Engineer: The target is a bacterial type II toxin-antitoxin system toxin of the RelE/ParE family: MAWRVEFSTPASEELFSLDVAVQRRIAKYLRDRISTEKDPRRFGKPLLGDKKGLWCYRVGDYRLISLIKESVKIVTIFRVGHRRNIYD

The starting design is an antibody Fv: VH: QVQLQQSGAELVKPGASVKLSCKASGYTFTSYIMYWVKQRPGQGLEWIGEINFGNGNRNFNEKFKSKATLTVDKSSSTAYMQLSSLTSEDSAVYYCTRLRRIQYWGQGTLVTVSA VL: DIQMTQSPASLSVSVGETVTITCRASENVIIFLAWYQQKQGKSPQLLVYAANKLADGVPSRFSGSGSGTQYSLKINSLQSEDFGSYYCQHGSDVVITFGGGTKLEIK

Predicted complex (target, then binder):
Amino acid sequence: MAWRVEFSTPASEELFSLDVAVQRRIAKYLRDRISTEKDPRRFGKPLLGDKKGLWCYRVGDYRLISLIKESVKIVTIFRVGHRRNIYD
Amino acid sequence: QVQLQQSGAELVKPGASVKLSCKASGYTFTSYIMYWVKQRPGQGLEWIGEINFGNGNRNFNEKFKSKATLTVDKSSSTAYMQLSSLTSEDSAVYYCTRLRRIQYWGQGTLVTVSA
Amino acid sequence: DIQMTQSPASLSVSVGETVTITCRASENVIIFLAWYQQKQGKSPQLLVYAANKLADGVPSRFSGSGSGTQYSLKINSLQSEDFGSYYCQHGSDVVITFGGGTKLEIK
């Protein structure tokens, strides 16, 4: 079964506030690399410290903060933002 | 309130051209994409293409690439679509729209191609 | 181009019934899937974006679901103002495609 990608409501709002070209780049990244049969952790990096247990994907200058739910094979995106703004 | 005001209905002859307009008002955008959509009577929606107000970049549905010409006038916040070499297949309502999270649709312009 | 296959093409139902409309994409569209309502003689209006998020002002009886290539719009407890046409649309690529539409008629 291929992994599925979901967005939290705040992450959806962040995504759809972005320029359309950036939205298209993020869609392609998720389709080609994450929402596949393969382990989604072969891309991105784990977060550390107070964000332990979360995973970060990089798409150009943008970051996707996610939780990988192995038991149901779902990657849930909680934040979408420019690398300068994602830290808060 | 943001509005997309489209030009009035057109009755035109086969072989002619028509230029439709879509004026944005109520909100000034520094850069955005205007989309154009076709709907024949009793039928579904077809995407024609898009134009970026900021840089003039265009993308088209291949079906409409030789039919439609998209332009913008930034100073008047108006997008234009010219349809050339009209046939009865071009009789439809044409919408302009902005397809972001908050969407705005023009009221549509009816084009009737009749001999 | 990503093809969108929408079903059923038309549906005749009574007020109070629950309706499900489906949309199949030829390729994975992730969450870049929207649903529109169009009442006769009016412009389309956004109902659902990101596959399952309601647009502002849309009644909670509408809901979207799905992932990958299979998506659904559900209308619980249909109201008389819900008749019209419904379209799915993907925006996950440069080319945008609408589904063929579903005409919802009230008995």
């Amino acid at each position: 079964m291929a992994w599925r990608v979901e967005f939290s409501t705040p992450a959806s709002e962040e995504l759809f506030s972005l320029d359309v070209a950036v939205q298209r780049r993020i869609a392609k990244y998720l389709r080609d690399r994450i929402s596949t049969e393969k382990d989604p952790r072969r891309f991105g990096k784990p977060l550390l410290g107070d964000k332990k247990g979360l995973w970060c994907y990089r798409v150009g200058d943008y970051r996707l903060i996610s939780l990988i739910k192995e038991s149901v094979k779902i990657v849930t995106i909680f934040r979408v933002g420019h690398r300068r703004n994602i830290y808060d | 309130q943001v509005q997309l005001q489209q030009s009035g209905a057109e009755l035109v002859k086969p072989g002619a051209s028509v230029k439709l307009s879509c004026k944005a008002s109520g909100y000034t955008f520094t850069s955005y994409i205007m989309y154009w959509v076709k709907q024949r009577p009793g039928q579904g929606l077809e995407w024609i293409g898009e134009i970026n107000f900021g840089n003039g970049n265009r993308n088209f549905n291949e079906k409409f690439k030789s039919k439609a010409t998209l332009t913008v006038d930034k100073s008047s916040s108006t997008a234009y679509m010219q349809l050339s070499s009209l046939t009865s297949e071009d009789s439809a309502v044409y919408y302009c729209t902005r397809l972001r999270r908050i969407q705005y649709w023009g009221q549509g312009t009816l084009v009737t191609v009749s001999a | 181009d990503i093809q969108m296959t929408q079903s059923p093409a038309s549906l005749s139902v009574s007020v109070g019934e629950t309706v499900t409309i489906t949309c199949r994409a030829s390729e994975n569209v992730i969450i870049f899937l929207a649903w529109y309502q169009q009442k006769q003689g009016k412009s389309p209006q956004l109902l659902v974006y990101a596959a399952n998020k309601l647009a502002d002002g849309v009644p909670s009886r509408f809901s979207g679901s799905g992932s990958g290539t299979q998506y659904s719009l559900k209308i619980n407890s249909l109201q008389s103002e819900d008749f019209g046409s419904y379209y799915c649309q993907h925006g996950s690529d440069v080319v945008i495609t609408f589904g063929g539409g579903t005409k919802l008629e009230i008995k």

How does it sit?

Analyst: Every structure and binding outcome here comes from computation, not experiment. Numbering is sequential along each chain, and binder residues are marked VH or VL.

The Fv covers a mostly helical surface. VL Phe32 lies against target Leu15, Phe16, Gln23 and Ala27, and VL Tyr49, VL Ala50 and VH Arg101 also meet Phe16. VL Ile30 and Ile31 reach the target's strand at Val5 and Phe7, respectively. VH Ile33 rests on target Val20, while VH Glu50 forms a salt bridge with target Arg24.

Engineer: Is the variant with tyrosine in place of VH Leu99 predicted to bind more strongly?

Analyst: Yes, it appears to. This CDR-H3 leucine has no consistent contact, whereas tyrosine rests on target Val20, plausibly filling spare room. Hydrogen bonds also appear from VH Tyr35 to target Arg24 and from the VL Asn28 backbone to target Arg31. This becomes the working design.

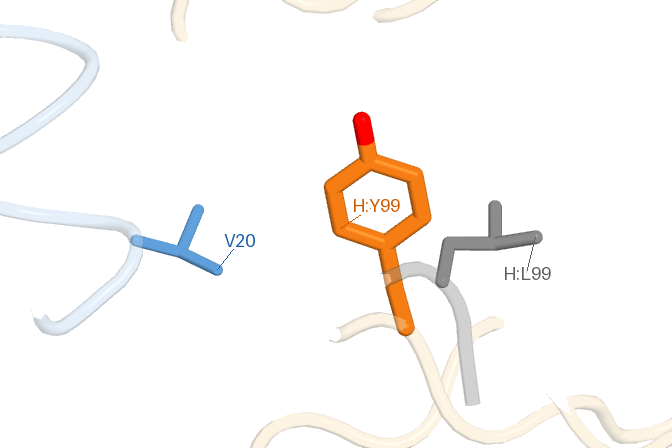
Tyrosine (orange) in place of VH Leu99 (gray), with target Val20 (blue). The close-ups each come from a single predicted structure, whose polar contacts are dashed; the discussion ignores those that don't recur across predictions.

Engineer: Would leucine in place of VL Ile30 hurt the binder's grip?

Analyst: No, it is predicted to improve it. This CDR-L1 position keeps target Leu30 and trades Val5 and Arg31 for Ala27. Branching farther from the backbone may suit the helix better. The mutation joins the working design.

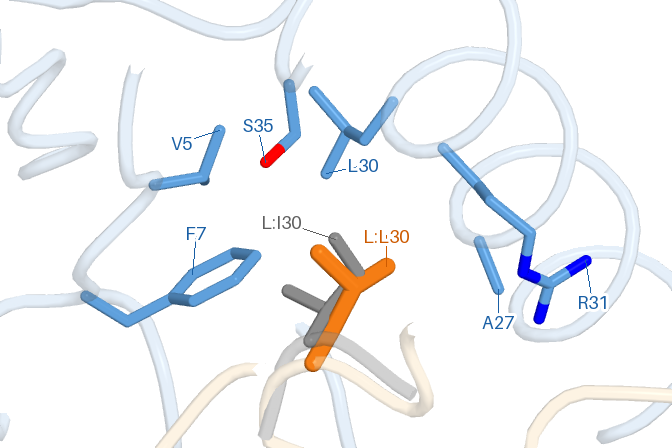
Leucine in place of VL Ile30, with target Val5, Ala27, Leu30 and Arg31.

Engineer: Consider tryptophan in place of VL Ile31. Does it raise, lower or preserve binding?

Analyst: It sharply lowers predicted binding. Isoleucine sits against target Phe7 and Phe16, while the tryptophan variant cannot be placed reliably. The double ring may be too bulky, though no dependable contacts confirm that. Isoleucine stays.

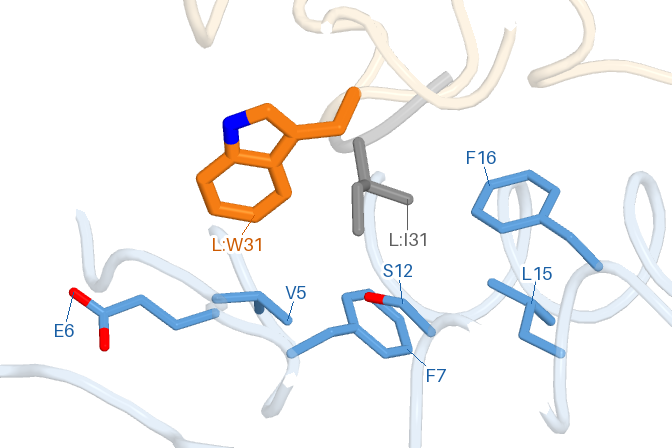
Tryptophan in place of VL Ile31, with target Phe7, Leu15 and Phe16.

Engineer: Is tyrosine in place of VL Asp93 predicted to strengthen binding?

Analyst: No, modelled binding is far weaker. This CDR-L3 position keeps its backbone hydrogen bond to target Arg24, and tyrosine both touches and hydrogen-bonds to target Arg31. VH Arg100 gains a salt bridge to target Asp19, and VL Tyr49 meets target Phe16. However, the VL Ser92 backbone loses its bond to Arg31. That loss or the missing negative charge may matter, but the contacts hardly explain so large a drop. Aspartate stays.

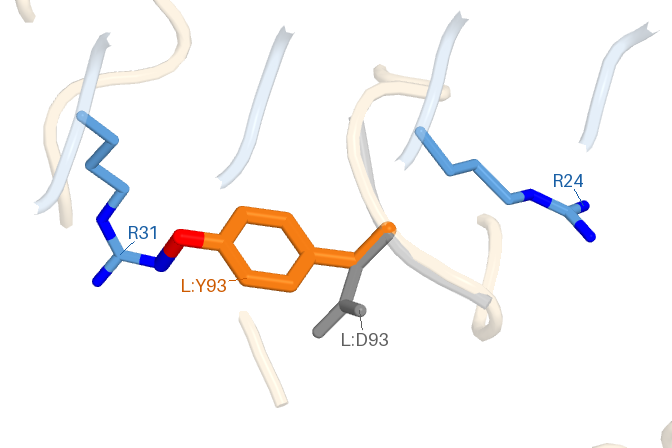
Tyrosine in place of VL Asp93, with target Arg24 and Arg31.

Engineer: Would glutamine in place of VL Ile31 loosen the grip?

Analyst: Yes, it is expected to weaken binding. Glutamine leaves target Phe7 and only grazes Phe16. VL Asn28 loses its bond to target Ser35, and VL Lys53 lets go of target Thr9. New contacts, from VL Glu27 and VL Leu30 to target Arg31 and from VL Phe32 to Phe7, do not compensate. This aromatic patch seems to prefer a compact hydrophobic partner, so isoleucine remains.

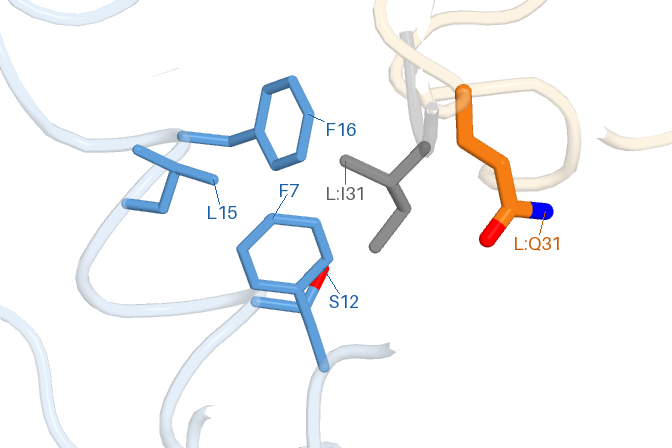
Glutamine in place of VL Ile31, with target Phe7 and Phe16.

Engineer: Take threonine in place of VH Asn59. Does binding rise, fall or hold?

Analyst: It is predicted to fall. Asparagine in CDR-H2 brushes target Arg24, and threonine makes no lasting contact, although VH Arg101 gains a backbone-to-backbone hydrogen bond with target Phe16. These small changes leave the cause unclear. Asparagine stays.

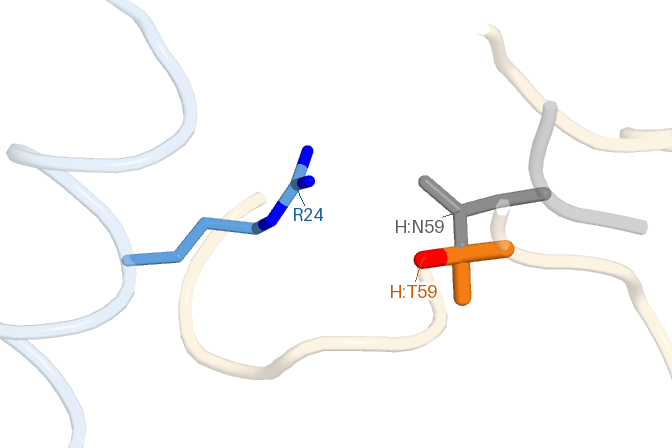
Threonine in place of VH Asn59, with target Arg24.

Engineer: Is the variant with tyrosine in place of VL Phe32 predicted to bind more tightly?

Analyst: No, it appears to bind more weakly. The ring keeps its neighbors, and tyrosine adds hydrogen bonds to the backbone of target Gln23 and Ala27. Burying a hydroxyl may cost more in lost water contacts than those bonds repay. Phenylalanine stays.

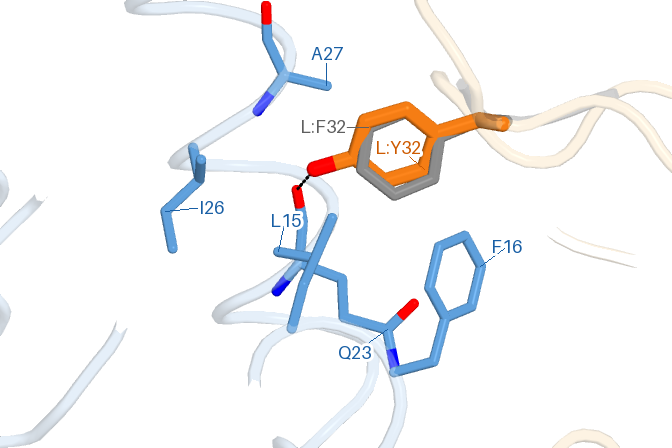
Tyrosine in place of VL Phe32, with target Leu15, Phe16, Gln23 and Ala27.

Engineer: Would histidine in place of VL Asn28 hurt binding?

Analyst: Yes, the predicted grip weakens. Histidine keeps the hydrogen bond to target Ser35, but its backbone no longer bonds to target Arg31. The larger ring perhaps shifts CDR-L1. Asparagine is retained.

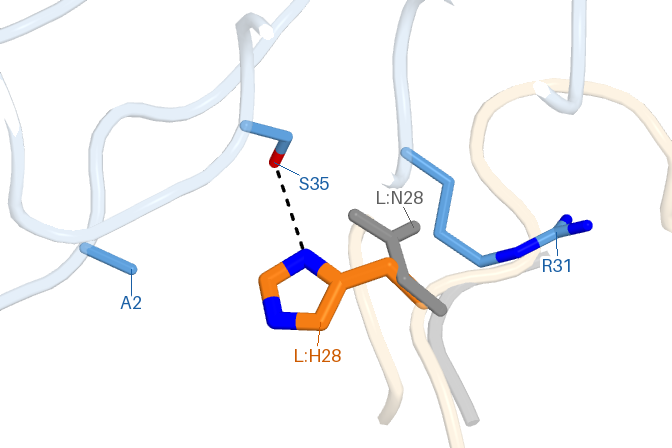
Histidine in place of VL Asn28, with target Arg31 and Ser35.

Engineer: Consider threonine in place of VL Lys53. What happens to binding?

Analyst: It drops in the prediction. Lysine in CDR-L2 lies against target Thr9 and hydrogen-bonds to it, whereas threonine only skims target Ser12. VH Arg101 and VL Tyr49 gain contact with target Phe16, but threonine may be too short to cover this edge. Lysine stays.

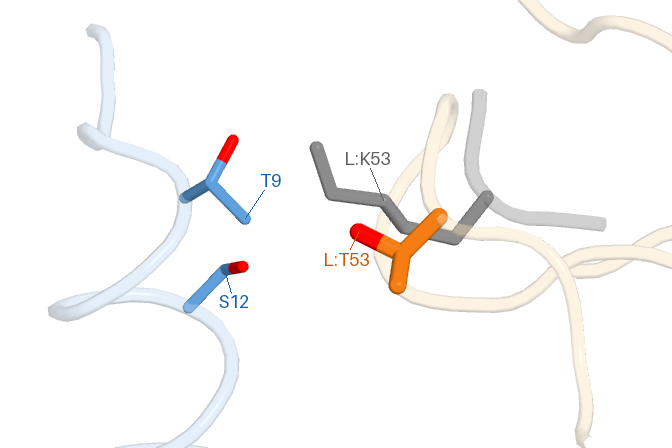
Threonine in place of VL Lys53, with target Thr9 and Ser12.

Engineer: Is arginine in place of VL Phe32 predicted to strengthen binding?

Analyst: No, computed binding is far weaker. Phenylalanine nestles among target Leu15, Phe16, Gln23 and Ala27, while the arginine variant yields no trustworthy arrangement. As with tyrosine, polarity probably suits this largely hydrophobic spot poorly. The mutation is dropped.

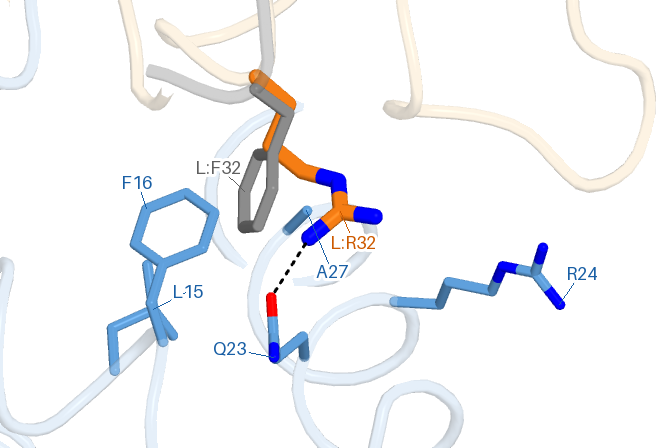
Arginine in place of VL Phe32, with target Leu15, Phe16, Gln23 and Ala27.

Engineer: Would threonine in place of VL Gly91 hurt the grip?

Analyst: No, it is predicted to improve it. Both residues only graze target Arg24, so contacts do not explain the gain. Replacing a flexible glycine might steady CDR-L3. Threonine enters the working design.

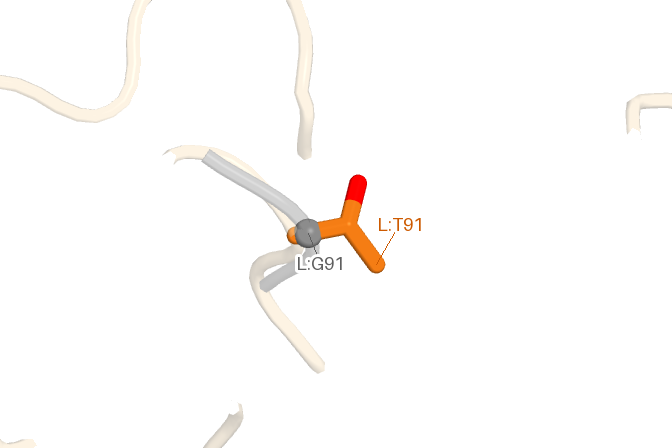
Threonine in place of VL Gly91, with no target residue near enough to be drawn.

Engineer: Does phenylalanine in place of VL Ser92 raise, lower or preserve binding?

Analyst: It lowers modelled binding. Serine hydrogen-bonds to target Arg31 through both backbone and side chain, while phenylalanine simply lies against target Ala27 and Arg31. VL Glu27 gains a salt bridge to Arg31 and VL Val94 meets target Arg24, but the lost bonds seem worth more. Serine stays.

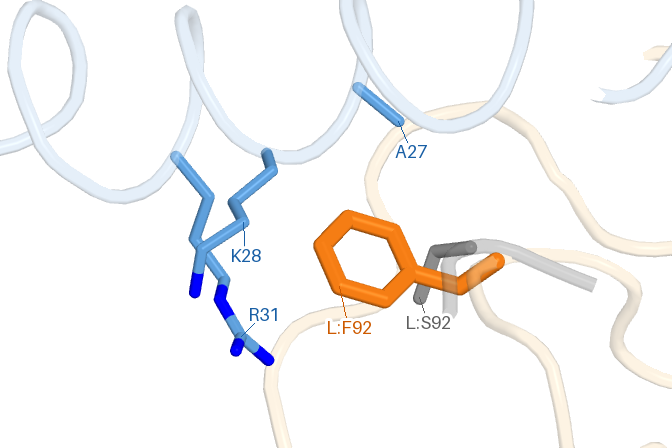
Phenylalanine in place of VL Ser92, with target Ala27, Lys28 and Arg31.

Engineer: Is the variant with leucine in place of VL Lys53 predicted to bind more strongly?

Analyst: No, it appears comparable. The hydrogen bond to target Thr9 gives way to light contact with Thr9, Ser12 and Glu13. That bond therefore seems dispensable, and leucine may offer reach that threonine lacks. The working design keeps lysine.

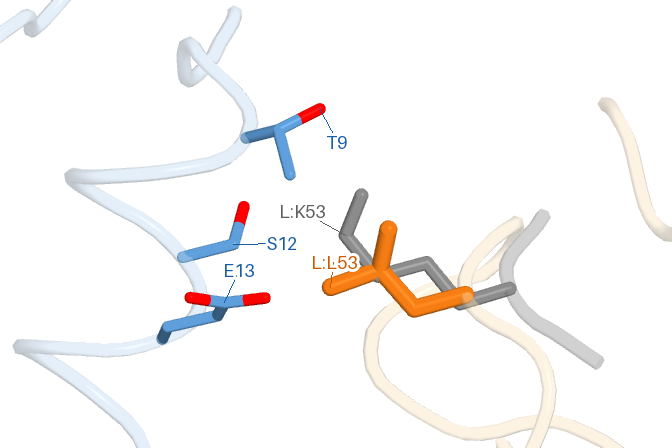
Leucine in place of VL Lys53, with target Thr9, Ser12 and Glu13.

Engineer: Would valine in place of VH Ile33 weaken the grip?

Analyst: No, predicted binding holds about steady. The shorter CDR-H1 side chain only brushes target Val20, where isoleucine sits firmly. VH Tyr99 may cover Val20 well enough already. Isoleucine remains.

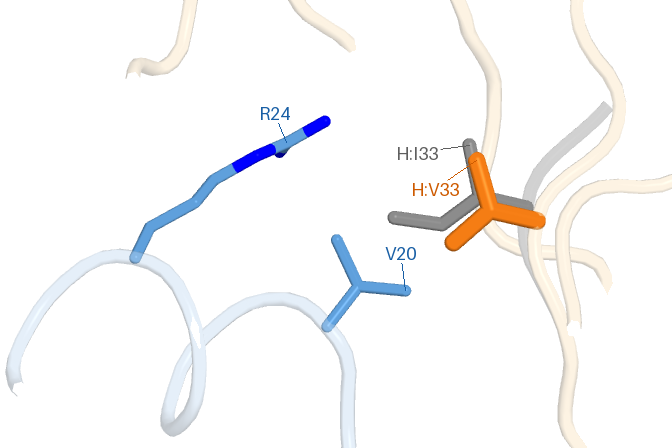
Valine in place of VH Ile33, with target Val20 and Arg24.

Engineer: Consider proline in place of VL Val94. Does binding rise, fall or hold?

Analyst: It is expected to fall. Proline presses against target Arg24, which valine scarcely reaches, so the contacts do not account for the loss. Its ring may constrain CDR-L3 unfavorably. Valine stays.

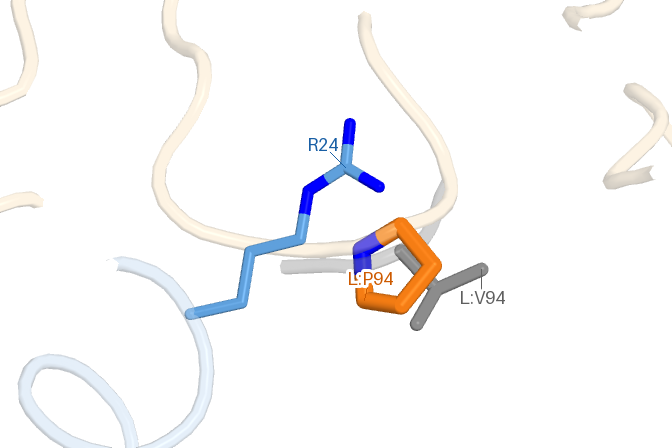
Proline in place of VL Val94, with target Arg24.

Engineer: Which design comes out best?

Analyst: The one with tyrosine in place of VH Leu99, leucine in place of VL Ile30 and threonine in place of VL Gly91. It is predicted to bind far better than the start, with a confidently modelled interface: VH: QVQLQQSGAELVKPGASVKLSCKASGYTFTSYIMYWVKQRPGQGLEWIGEINFGNGNRNFNEKFKSKATLTVDKSSSTAYMQLSSLTSEDSAVYYCTRYRRIQYWGQGTLVTVSA VL: DIQMTQSPASLSVSVGETVTITCRASENVLIFLAWYQQKQGKSPQLLVYAANKLADGVPSRFSGSGSGTQYSLKINSLQSEDFGSYYCQHTSDVVITFGGGTKLEIK

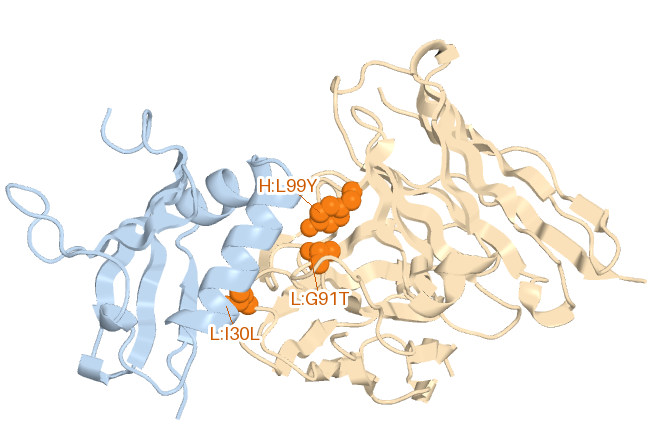
The final complex, with the target pale blue, the binder pale orange and the mutated side chains as orange spheres.

Engineer: What does this target want from a binder?

Analyst: The predictions favor a hydrophobic center in CDR-L1: VL Leu30 against target Ala27 and Leu30, compact VL Ile31 against target Phe7 and Phe16, and the nonpolar ring of VL Phe32 beside target Leu15 and Phe16. Aromatic VH Tyr99 covers target Val20, with isoleucine or valine at VH position 33.

Around that center, they favor polar partners: VH Tyr35 and Glu50 for target Arg24, and VL Asn28 and Ser92 for target Arg31, with Asn28 also reaching target Ser35. They prefer threonine to glycine at VL position 91 and accept lysine or leucine, but not threonine, at VL position 53.

They disfavor bulk or polarity at VL position 31, polarity at VL position 32, rings at VL positions 28, 92, 93 and 94, and threonine at VH position 59. Added contacts alone do not ensure better predicted binding.